# Design review: an antibody Fv against a Pam3 gp18 domain protein

The target was the cyanophage baseplate Pam3 plug gp18 domain-containing protein from Acetobacteraceae.

Target sequence: MIYSIPLDALPSQETSCTLSGQACRFWVRQLATGLYIDVWVNQNAIVSGCLCRNNVDILQNPASPLPGTLMVVDQQGAQDPDYTGLGDRYLLIYTERSS

Starting Fv, numbered sequentially along each chain: VH: QVQLVQSGAEVKKPGASVKVSCKASGYTYKDEKIHWVRQAPGQGLEWMGRIRWSDGTTKYAPRLQDRVTMTRDTSTSTVYMELSSLRSEDTAVYYCARTAPMQLSIKYWGQGTTVTVSS VL: DVVMTQSPLSLPVTLGQPASISCKSSQSLSNDGDFILLNWFQQRPGQSPRRLIYEVSRRDSGVPDRFSGSGSGTDFTLKISRVEAEDVGVYYCMQETYYPATFGQGTRLEIK

Predicted starting complex, target first:
């Protein structure tokens, strides 16, 4: 199943939701070199300072506690995201594996 | 259980505007997107645009963007679609449709609102 | 805009026989195979559209298992394994992967 994690067009933000039954927290921020994300699952940091690229899985660790992929996708092309398009052009997408 | 209830049929003259409402019944909008889709008599479905409930941001179909406005009223769980400068080819059934929370695919449809544009 | 092209536009079918509806997109709806927002809707005469299939192949709740969806890239298919009388109506594919969202022209399924 495909889920969209709500984000606003802000240069720095934190948001939380439940994914695959687990409490998740996200910190998304714009730096000079691109858009970066940190991910916590059940208060444990699993991703720190990952550069968001269009259609590239942020959950790179095969031992990840989330049974799915997390990526930012461009709905208007194939550009890497910036904060001005968050929640609109650039969506943070969790795709849960069916198993 | 989840229903989208739309306002009643409208008859308008060319050059006028119409405003159609879509209210959630038995449910309060949260982080969904609410879409508007129209269907001219005997024709297919045409996507008009959508409004994101959480912040009211909109995207409109490019060919309608200069005439369509979508808004929301958080106090009544209601979205509105307004189409201005009406023409006879705007005669259609207008549907609102929404996703489930945190989902992207349209799932639930309103009953439709017939708008007739005639002189 | 992504153009969605359905074939056939008219589909007369004998009761109990299979039916297949093709939907082709003017550009690939996926780069990596997992993020494809391709839906199928059924519109019975005089009714609002009803979702049958979402995310290419996921059957919506309450939809009979004789309906199935498949496809990737630019080519998508809705299949009905055994057509029943209540299946009469118009079927639409819709993509939401790219802005703006777009529908196919519709396929009218009729019993001959």
């Amino acid at each position: 199943m495909i889920y969209s994690i709500p984000l606003d067009a802000l240069p720095s933000q934190e948001t939380s939701c439940t994914l695959s039954g687990q409490a998740c927290r996200f910190w998304v921020r714009q730096l000079a070199t691109g858009l970066y994300i940190d991910v916590w699952v059940n208060q444990n940091a699993i991703v720190s300072g990952c550069l968001c690229r269009n259609n590239v899985d942020i959950l790179q660790n095969p031992a990840s506690p989330l049974p799915g992929t997390l990526m930012v996708v461009d709905q208007q092309g194939a550009q890497d995201p910036d904060y001005t398009g968050l929640g609109d052009r650039y969506l943070l997408i969790y795709t849960e594996r069916s198993s | 259980q989840v229903q989208l209830v739309q306002s009643g049929a409208e008859v308008k003259k060319p050059g006028a505007s119409v405003k159609v409402s879509c209210k959630a019944s038995g449910y309060t909008y949260k982080d969904e997107k609410i879409h508007w889709v129209r269907q001219a008599p005997g024709q297919g479905l045409e996507w008009m645009g959508r409004i994101r409930w959480s912040d009211g941001t909109t995207k409109y179909a490019p060919r309608l963007q200069d005439r369509v406005t979508m808004t929301r009223d958080t106090s009544t769980s209601t979205v509105y679609m307004e189409l201005s400068s009406l023409r006879s080819e705007d005669t259609a059934v207008y549907y609102c449709a929404r996703t489930a929370p945190m989902q992207l695919s349209i799932k639930y449809w309103g009953q439709g609102t017939t708008v007739t544009v005639s002189s | 805009d992504v153009v969605m092209t359905q074939s056939p536009l008219s589909l007369p079918v004998t009761l109990g026989q299979p039916a297949s509806i093709s939907c082709k997109s003017s550009q690939s709806l996926s780069n990596d195979g997992d993020f494809i927002l391709l839906n199928w809707f059924q519109q019975r005469p005089g009714q609002s559209p009803r979702r049958l299939i979402y995310e290419v192949s996921r059957r919506d709740s309450g939809v009979p298992d004789r309906f199935s969806g498949s496809g990737s890239g630019t080519d998508f298919t809705l299949k009905i394994s055994r057509v029943e009388a209540e299946d009469v109506g118009v079927y639409y594919c819709m993509q939401e992967t790219y802005y703006p969202a777009t529908f196919g022209q519709g396929t009218r399924l009729e019993i001959k």

Every verdict on binding here comes from assessing a predicted interface, so both structures and outcomes were computed rather than measured.

## VL R58Y

The first candidate put tyrosine in place of VL Arg58, a CDR-L2 residue that rested against target Met1. The modeled complex suggested that R58Y loosened binding relative to the starting design, which remained the incumbent.

Tyr58 formed a hydrogen bond to the backbone of target Met1, but the earlier packing was gone, and VL Tyr98 lost its contact with target Gln75. The new bond probably did not repay the loss of packing or positive charge.

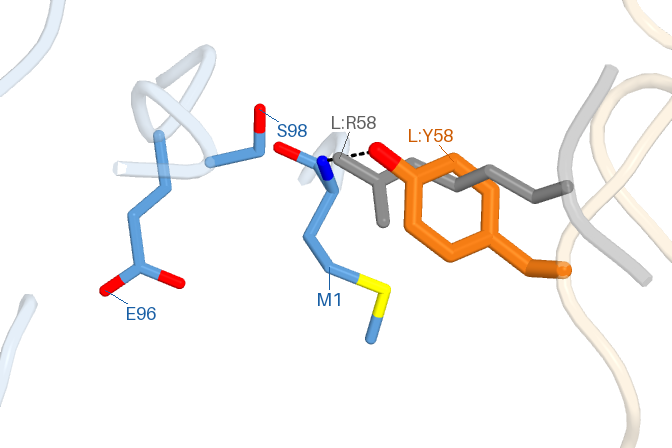
VL R58Y near target Met1, Glu96 and Ser98, with the old side chain gray, the new one orange and target residues blue. The close-ups each come from a single predicted structure, whose polar contacts are dashed; only those that persist from model to model count as bonds in the text.

## VH L104N

VH Leu104 in CDR-H3, which lay against target Ser4 and Leu91, became asparagine. Predicted affinity after L104N stood far below that of the incumbent.

No reliable pose emerged, so new contacts could not be assigned. Asparagine is close to leucine in size, which suggests that the trouble lay in bringing a polar amide to a partly hydrophobic surface.

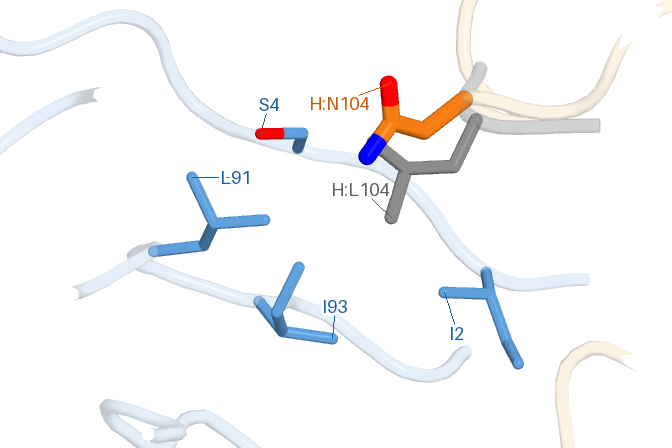
VH L104N laid onto the earlier design's pose, with target Ile2, Ser4, Leu91 and Ile93.

## VH L104Y/VL Y99F

This candidate replaced the same leucine with tyrosine and removed the hydroxyl from VL Tyr99. That CDR-L3 residue shared a backbone hydrogen bond with target Gln75 and leaned on Gln76. Carrying L104Y/Y99F, the modeled complex appeared far less stable than the incumbent.

The binding geometry was again uncertain. Phenylalanine can make the same backbone bond as tyrosine, so crowding at VH position 104 seemed the likelier cause, although neither mutation was tested alone.

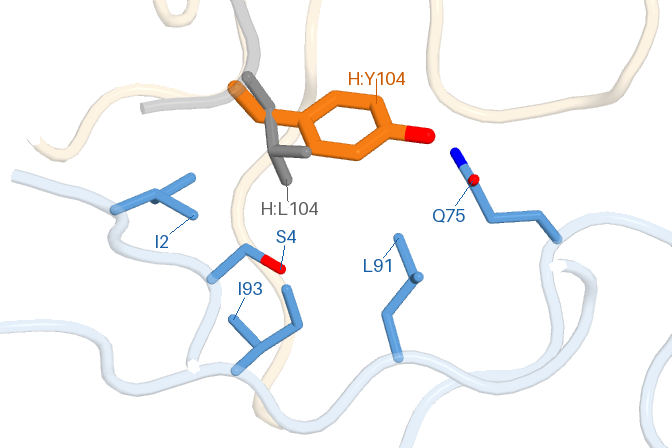
VH L104Y laid onto the earlier design's pose, with target Ile2, Ser4, Gln75, Leu91 and Ile93.

## VH Q103R

VH Gln103 in CDR-H3, which touched target Met1 and Tyr3, became arginine. With Q103R in place, the binder was predicted to outbind the incumbent by a wide margin, and the mutation was carried forward.

Arg103 kept both contacts and added a hydrogen bond to the backbone of target Ile2, while VH Met102 gained packing against target Ile5. Arginine's length probably let it lie along the target's N-terminal strand and still donate a bond to the backbone.

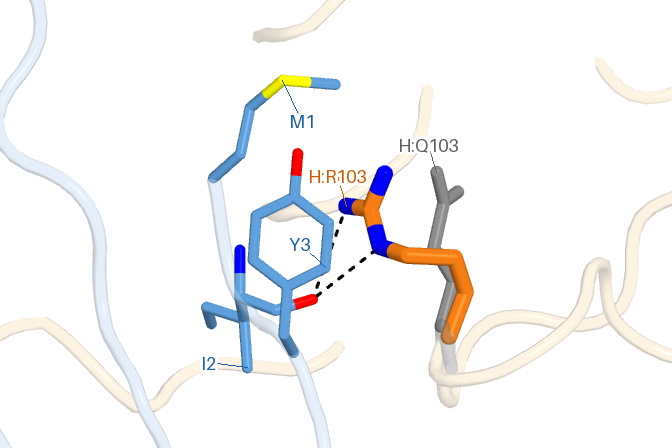
VH Q103R beside target Met1, Ile2 and Tyr3.

## VH D55R/M102I

D55R reversed the charge of VH Asp55, which sat in CDR-H2 near the similarly charged target Asp8. M102I replaced VH Met102, a CDR-H3 residue that contacted target Tyr3, Ile5 and Cys17 and paired backbones with Ser4. Computed affinity after D55R/M102I was sharply reduced, and the pair was dropped.

Arg55 formed a salt bridge with target Asp8, but the bridge from VH Lys59 to target Asp88 disappeared. Ile102 kept the backbone bond and target Tyr3 while losing Ile5 and Cys17. Isoleucine's shorter reach may have outweighed the better charge pairing, though the effects were not separated.

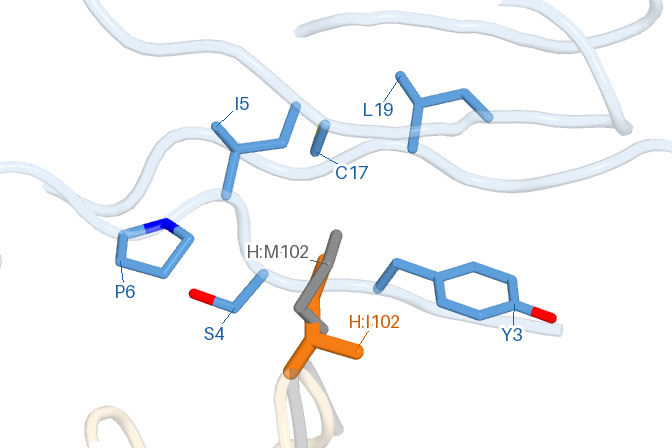
VH M102I with target Tyr3, Ser4, Ile5, Pro6, Cys17 and Leu19.

## VH L104W

Tryptophan replaced VH Leu104 at its contact with target Ser4 and Leu91. In the L104W variant, predicted recognition of the target was far poorer than in the incumbent.

The Fv could not be placed with confidence. Because tryptophan is largely nonpolar, hydrophobicity alone seemed insufficient. Together with the asparagine and tyrosine candidates, this pointed to a site suited to a compact aliphatic side chain.

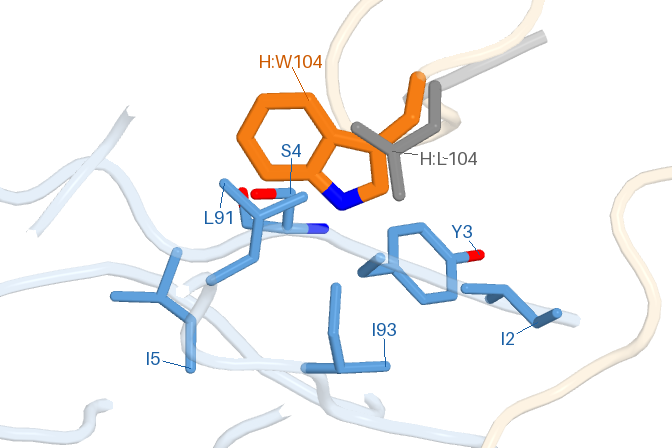
VH L104W laid onto the earlier design's pose, with target Ile2, Tyr3, Ser4, Ile5, Leu91 and Ile93.

## VL Y54F

Y54F removed the hydroxyl from VL Tyr54, a framework residue touching target Met1. The modeled complex suggested that this loosened binding, and the incumbent stayed.

Phe54 still touched target Met1, but VH Asp31 lost target Pro6 and VH Met102 lost target Tyr3. The hydroxyl may have helped position neighboring loops, since the local contact did not explain the decline.

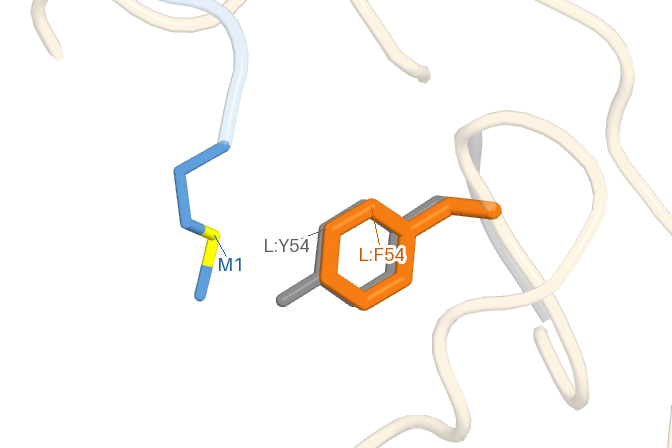
VL Y54F next to target Met1.

## VL E96Q

VL Glu96 in CDR-L3, whose backbone made a hydrogen bond to target Gln75, became glutamine. Predicted affinity after E96Q stood above that of the incumbent, so the mutation joined VH Q103R.

Gln96 made the same backbone bond, and no new contact accounted for the gain. Removing a negative charge while preserving shape may have lowered the cost of shielding this region from water.

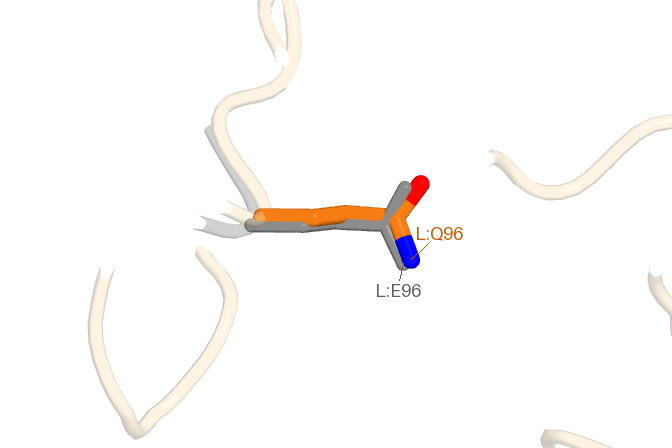
VL E96Q, with no target residue close enough to be drawn.

## VH S54H/T57V

Two CDR-H2 residues without a steady target contact changed together, VH Ser54 to histidine and VH Thr57 to valine. Carrying S54H/T57V, the modeled complex appeared about as stable as the incumbent, and the pair was not adopted.

His54 reached target Asp8 with a hydrogen bond. Such a bond may gain little when it merely replaces bonds to water, or the valine could have masked a benefit.

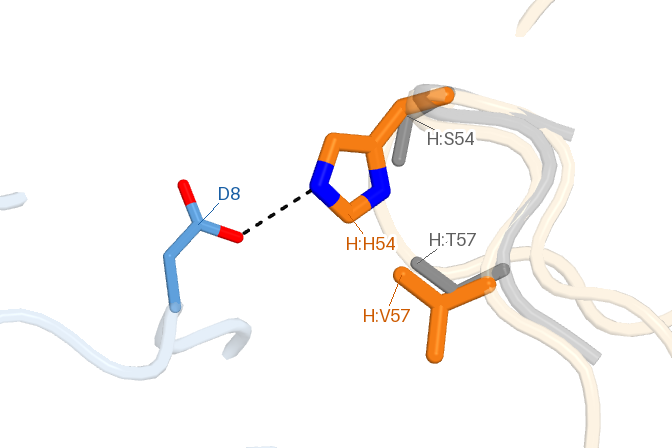
VH S54H/T57V with target Asp8.

## VH T57V

The next candidate changed only VH Thr57, which had no lasting target contact, to the similarly shaped valine. With T57V in place, the binder was predicted to roughly match the incumbent, and threonine stayed.

Val57 made no steady contact either, and VH Arg52 lost its bond to the target Leu7 backbone and its salt bridge with Asp8, at no evident cost. Valine was therefore unlikely to have hidden a large benefit from His54.

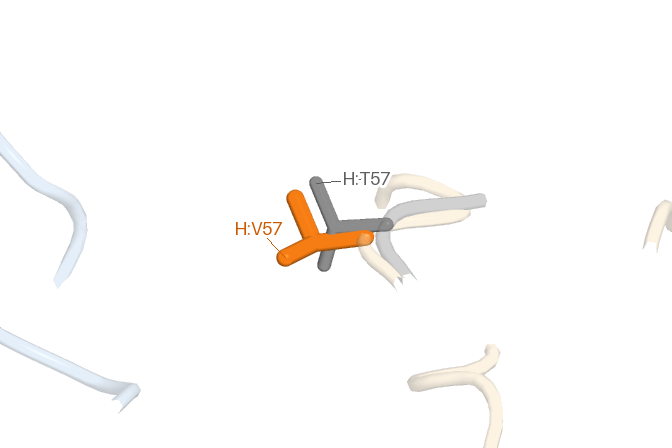
VH T57V, with no target residue near enough to show.

## VH Y29F

VH Tyr29 in CDR-H1, which did not steadily engage the target, became phenylalanine. Computed affinity after Y29F was essentially unchanged, and the incumbent was retained.

Phe29 also stayed out of contact, suggesting that the hydroxyl mattered little to the interface.

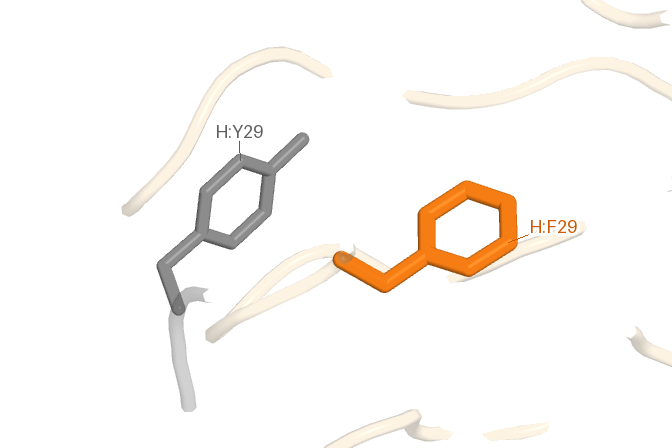
VH Y29F with the old binder laid onto the new pose and no target residue close enough to draw.

## VL D32T/E55S

Threonine replaced VL Asp32, a CDR-L1 residue that lay against target Asn55 in the incumbent. Serine replaced VL Glu55 in CDR-L2, which contacted target Met1 and Ile2 and hydrogen-bonded to the Ile2 backbone. In the D32T/E55S variant, predicted recognition was far poorer than in the incumbent.

Thr32 touched target Met71 instead, and Ser55 only grazed target Ile2. VH Arg103 also lost its bond to target Ile2, and VH Arg52 its links to target Leu7 and Asp8. Serine was plausibly too short to hold the N-terminal strand, although D32T may have shared the blame.

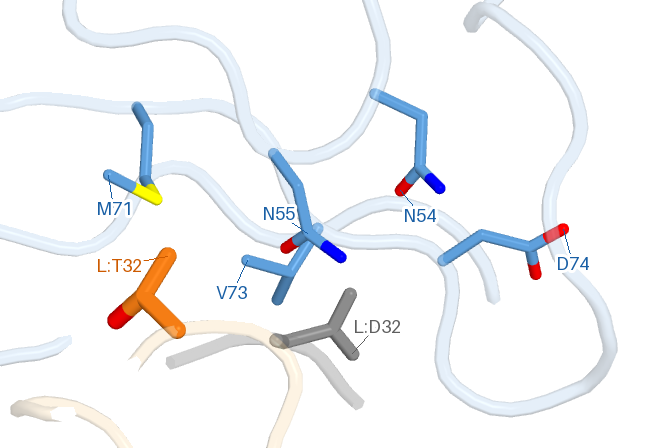
VL D32T among target Asn54, Asn55, Met71, Val73 and Asp74.

## VH K30R

VH Lys30, a CDR-H1 residue with no consistent target contact, became arginine. The modeled complex suggested that K30R greatly loosened binding relative to the incumbent.

Arg30 touched target Ile2, and the backbone of VL Asn31 lost its hydrogen bond to target Asn55. Since Ile2 had faced CDR-H3 and VL, the Fv may have shifted on the target. The contacts alone did not explain so large a loss.

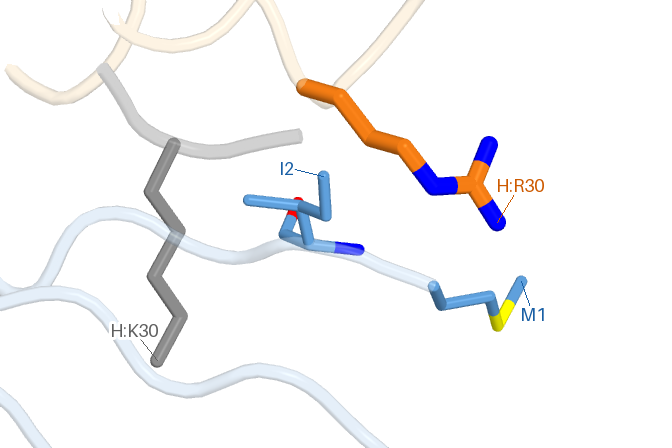
VH K30R with target Met1 and Ile2, the old binder laid onto the new pose.

## VH D55W/VL L37W

Tryptophans replaced VH Asp55, near target Asp8, and VL Leu37, a CDR-L1 residue touching target Ile2. Predicted affinity after D55W/L37W stood far below that of the incumbent.

Trp55 lay against target Asp8, and Trp37 reached target Ile2 and Ile93. Some packing was gained elsewhere too, but VH Lys59, Met102 and Leu104 lost their respective contacts with target Gln76, Ile5 and Ser4. One or both bulky rings probably displaced interactions worth more than those they added.

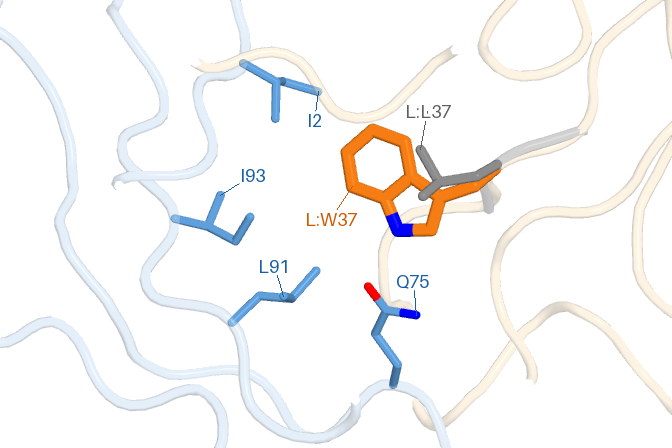
VL L37W with target Ile2, Gln75, Leu91 and Ile93, the old binder laid onto the new pose.

## VL I36V

VL Ile36 in CDR-L1, which only brushed target Ile2, was shortened to valine. Carrying I36V, the modeled complex appeared about as stable as the incumbent, which was kept.

Val36 made the same marginal contact, while VL Asn31 and Asp32 let go of target Asn55. Those interactions therefore seemed to contribute little.

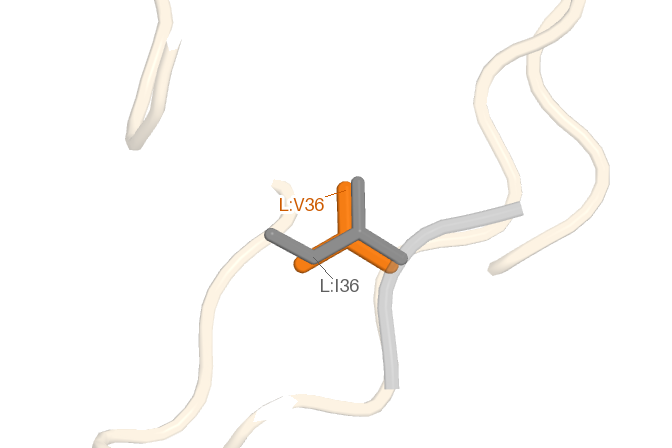
VL I36V, with no target residue within drawing range.

## VH T99G/R103M

In CDR-H3, glycine replaced VH Thr99, which had no steady target contact, and methionine replaced VH Arg103. In the incumbent, that arginine hydrogen-bonded to the target Ile2 backbone and to Tyr3, against which it also rested. With T99G/R103M in place, the binder was predicted to underperform the incumbent.

Met103 kept the packing but neither bond, and Gly99 made no contact. VH Asp55 no longer sat close to target Asp8, yet this did not rescue the candidate. The result fitted a role for arginine's polar tip, although glycine may also have loosened the loop.

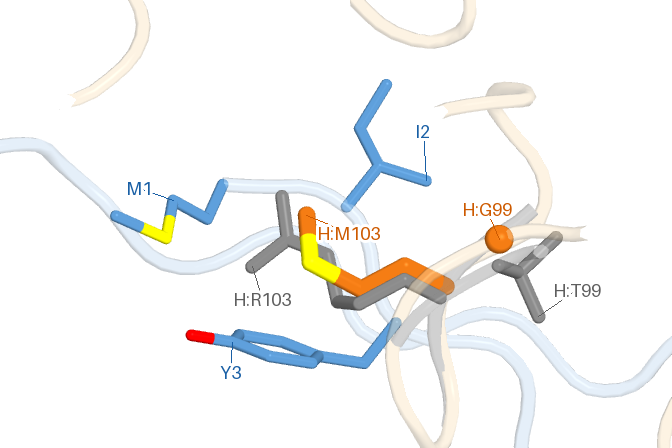
VH T99G/R103M with target Met1, Ile2 and Tyr3.

## VH S54H/D55S

Histidine again replaced VH Ser54, which lacked a steady contact, while serine replaced VH Asp55 beside target Asp8. Computed affinity after S54H/D55S was improved, and this candidate became the incumbent.

His54 hydrogen-bonded to target Asp8, which Ser55 only skimmed. VH Thr57 gained a hydrogen bond to target Asp88 as VH Lys59 lost its salt bridge there, and VH Met102 lost target Tyr3. Since His54 had made the same bond earlier without a net gain, relief of charge repulsion probably helped, perhaps in concert with the histidine. D55S was not tested alone.

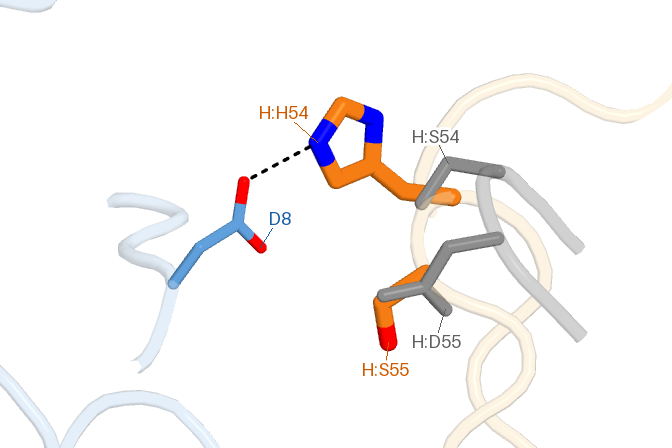
VH S54H/D55S beside target Asp8.

## VH S54H/D55S/Q103R with VL E96Q

The best design overall carried these four mutations. It was predicted to bind far better than the starting Fv, and its interface was modeled with confidence.

Final sequence: VH: QVQLVQSGAEVKKPGASVKVSCKASGYTYKDEKIHWVRQAPGQGLEWMGRIRWHSGTTKYAPRLQDRVTMTRDTSTSTVYMELSSLRSEDTAVYYCARTAPMRLSIKYWGQGTTVTVSS VL: DVVMTQSPLSLPVTLGQPASISCKSSQSLSNDGDFILLNWFQQRPGQSPRRLIYEVSRRDSGVPDRFSGSGSGTDFTLKISRVEAEDVGVYYCMQQTYYPATFGQGTRLEIK

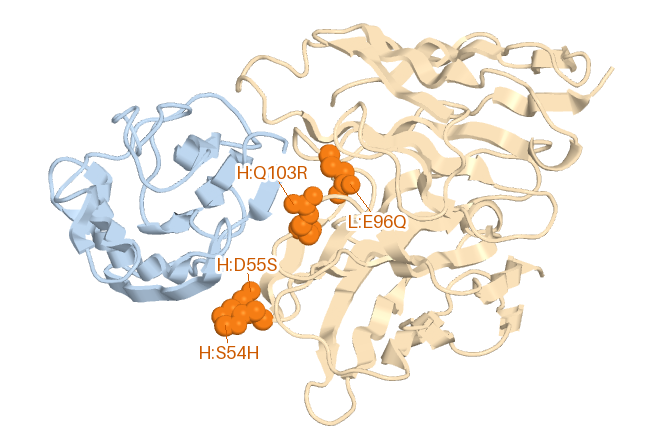
The whole final complex, with the target pale blue, the binder pale orange and side chains that differ from the start as orange spheres.

## What the predictions favor

The predictions favored a close hold on the target's N-terminal strand. In CDR-H3, that meant a long, flexible VH Met102 reaching target Ile5 and Cys17, VH Arg103 bonding to the target Ile2 backbone, and a compact, nonpolar VH Leu104 against target Ser4 and Leu91. VL Glu55 and Arg58 met target Met1, with tyrosine preferred over phenylalanine at VL position 54. The aromatic VL Phe35, never varied, covered target Ile2, Val73 and Ile93.

Opposite target Asp8 and Asp88, the favored CDR-H2 was basic and polar, with VH Arg50 and Arg52 forming salt bridges and His54 beside a small, neutral Ser55. CDR-L3 held target Gln75 mainly through backbone bonds and did better with neutral glutamine at VL position 96.

The predictions argued against polar or aromatic residues at VH position 104, and against VL R58Y and VH K30R. Paired mutations also cast doubt on shortening VH Met102 or VL Glu55, and on bulky residues at VH position 55 or VL position 37. Several candidates gained a contact and still fell behind, so any addition is best weighed against the packing and backbone bonds it disturbs along the N-terminal strand.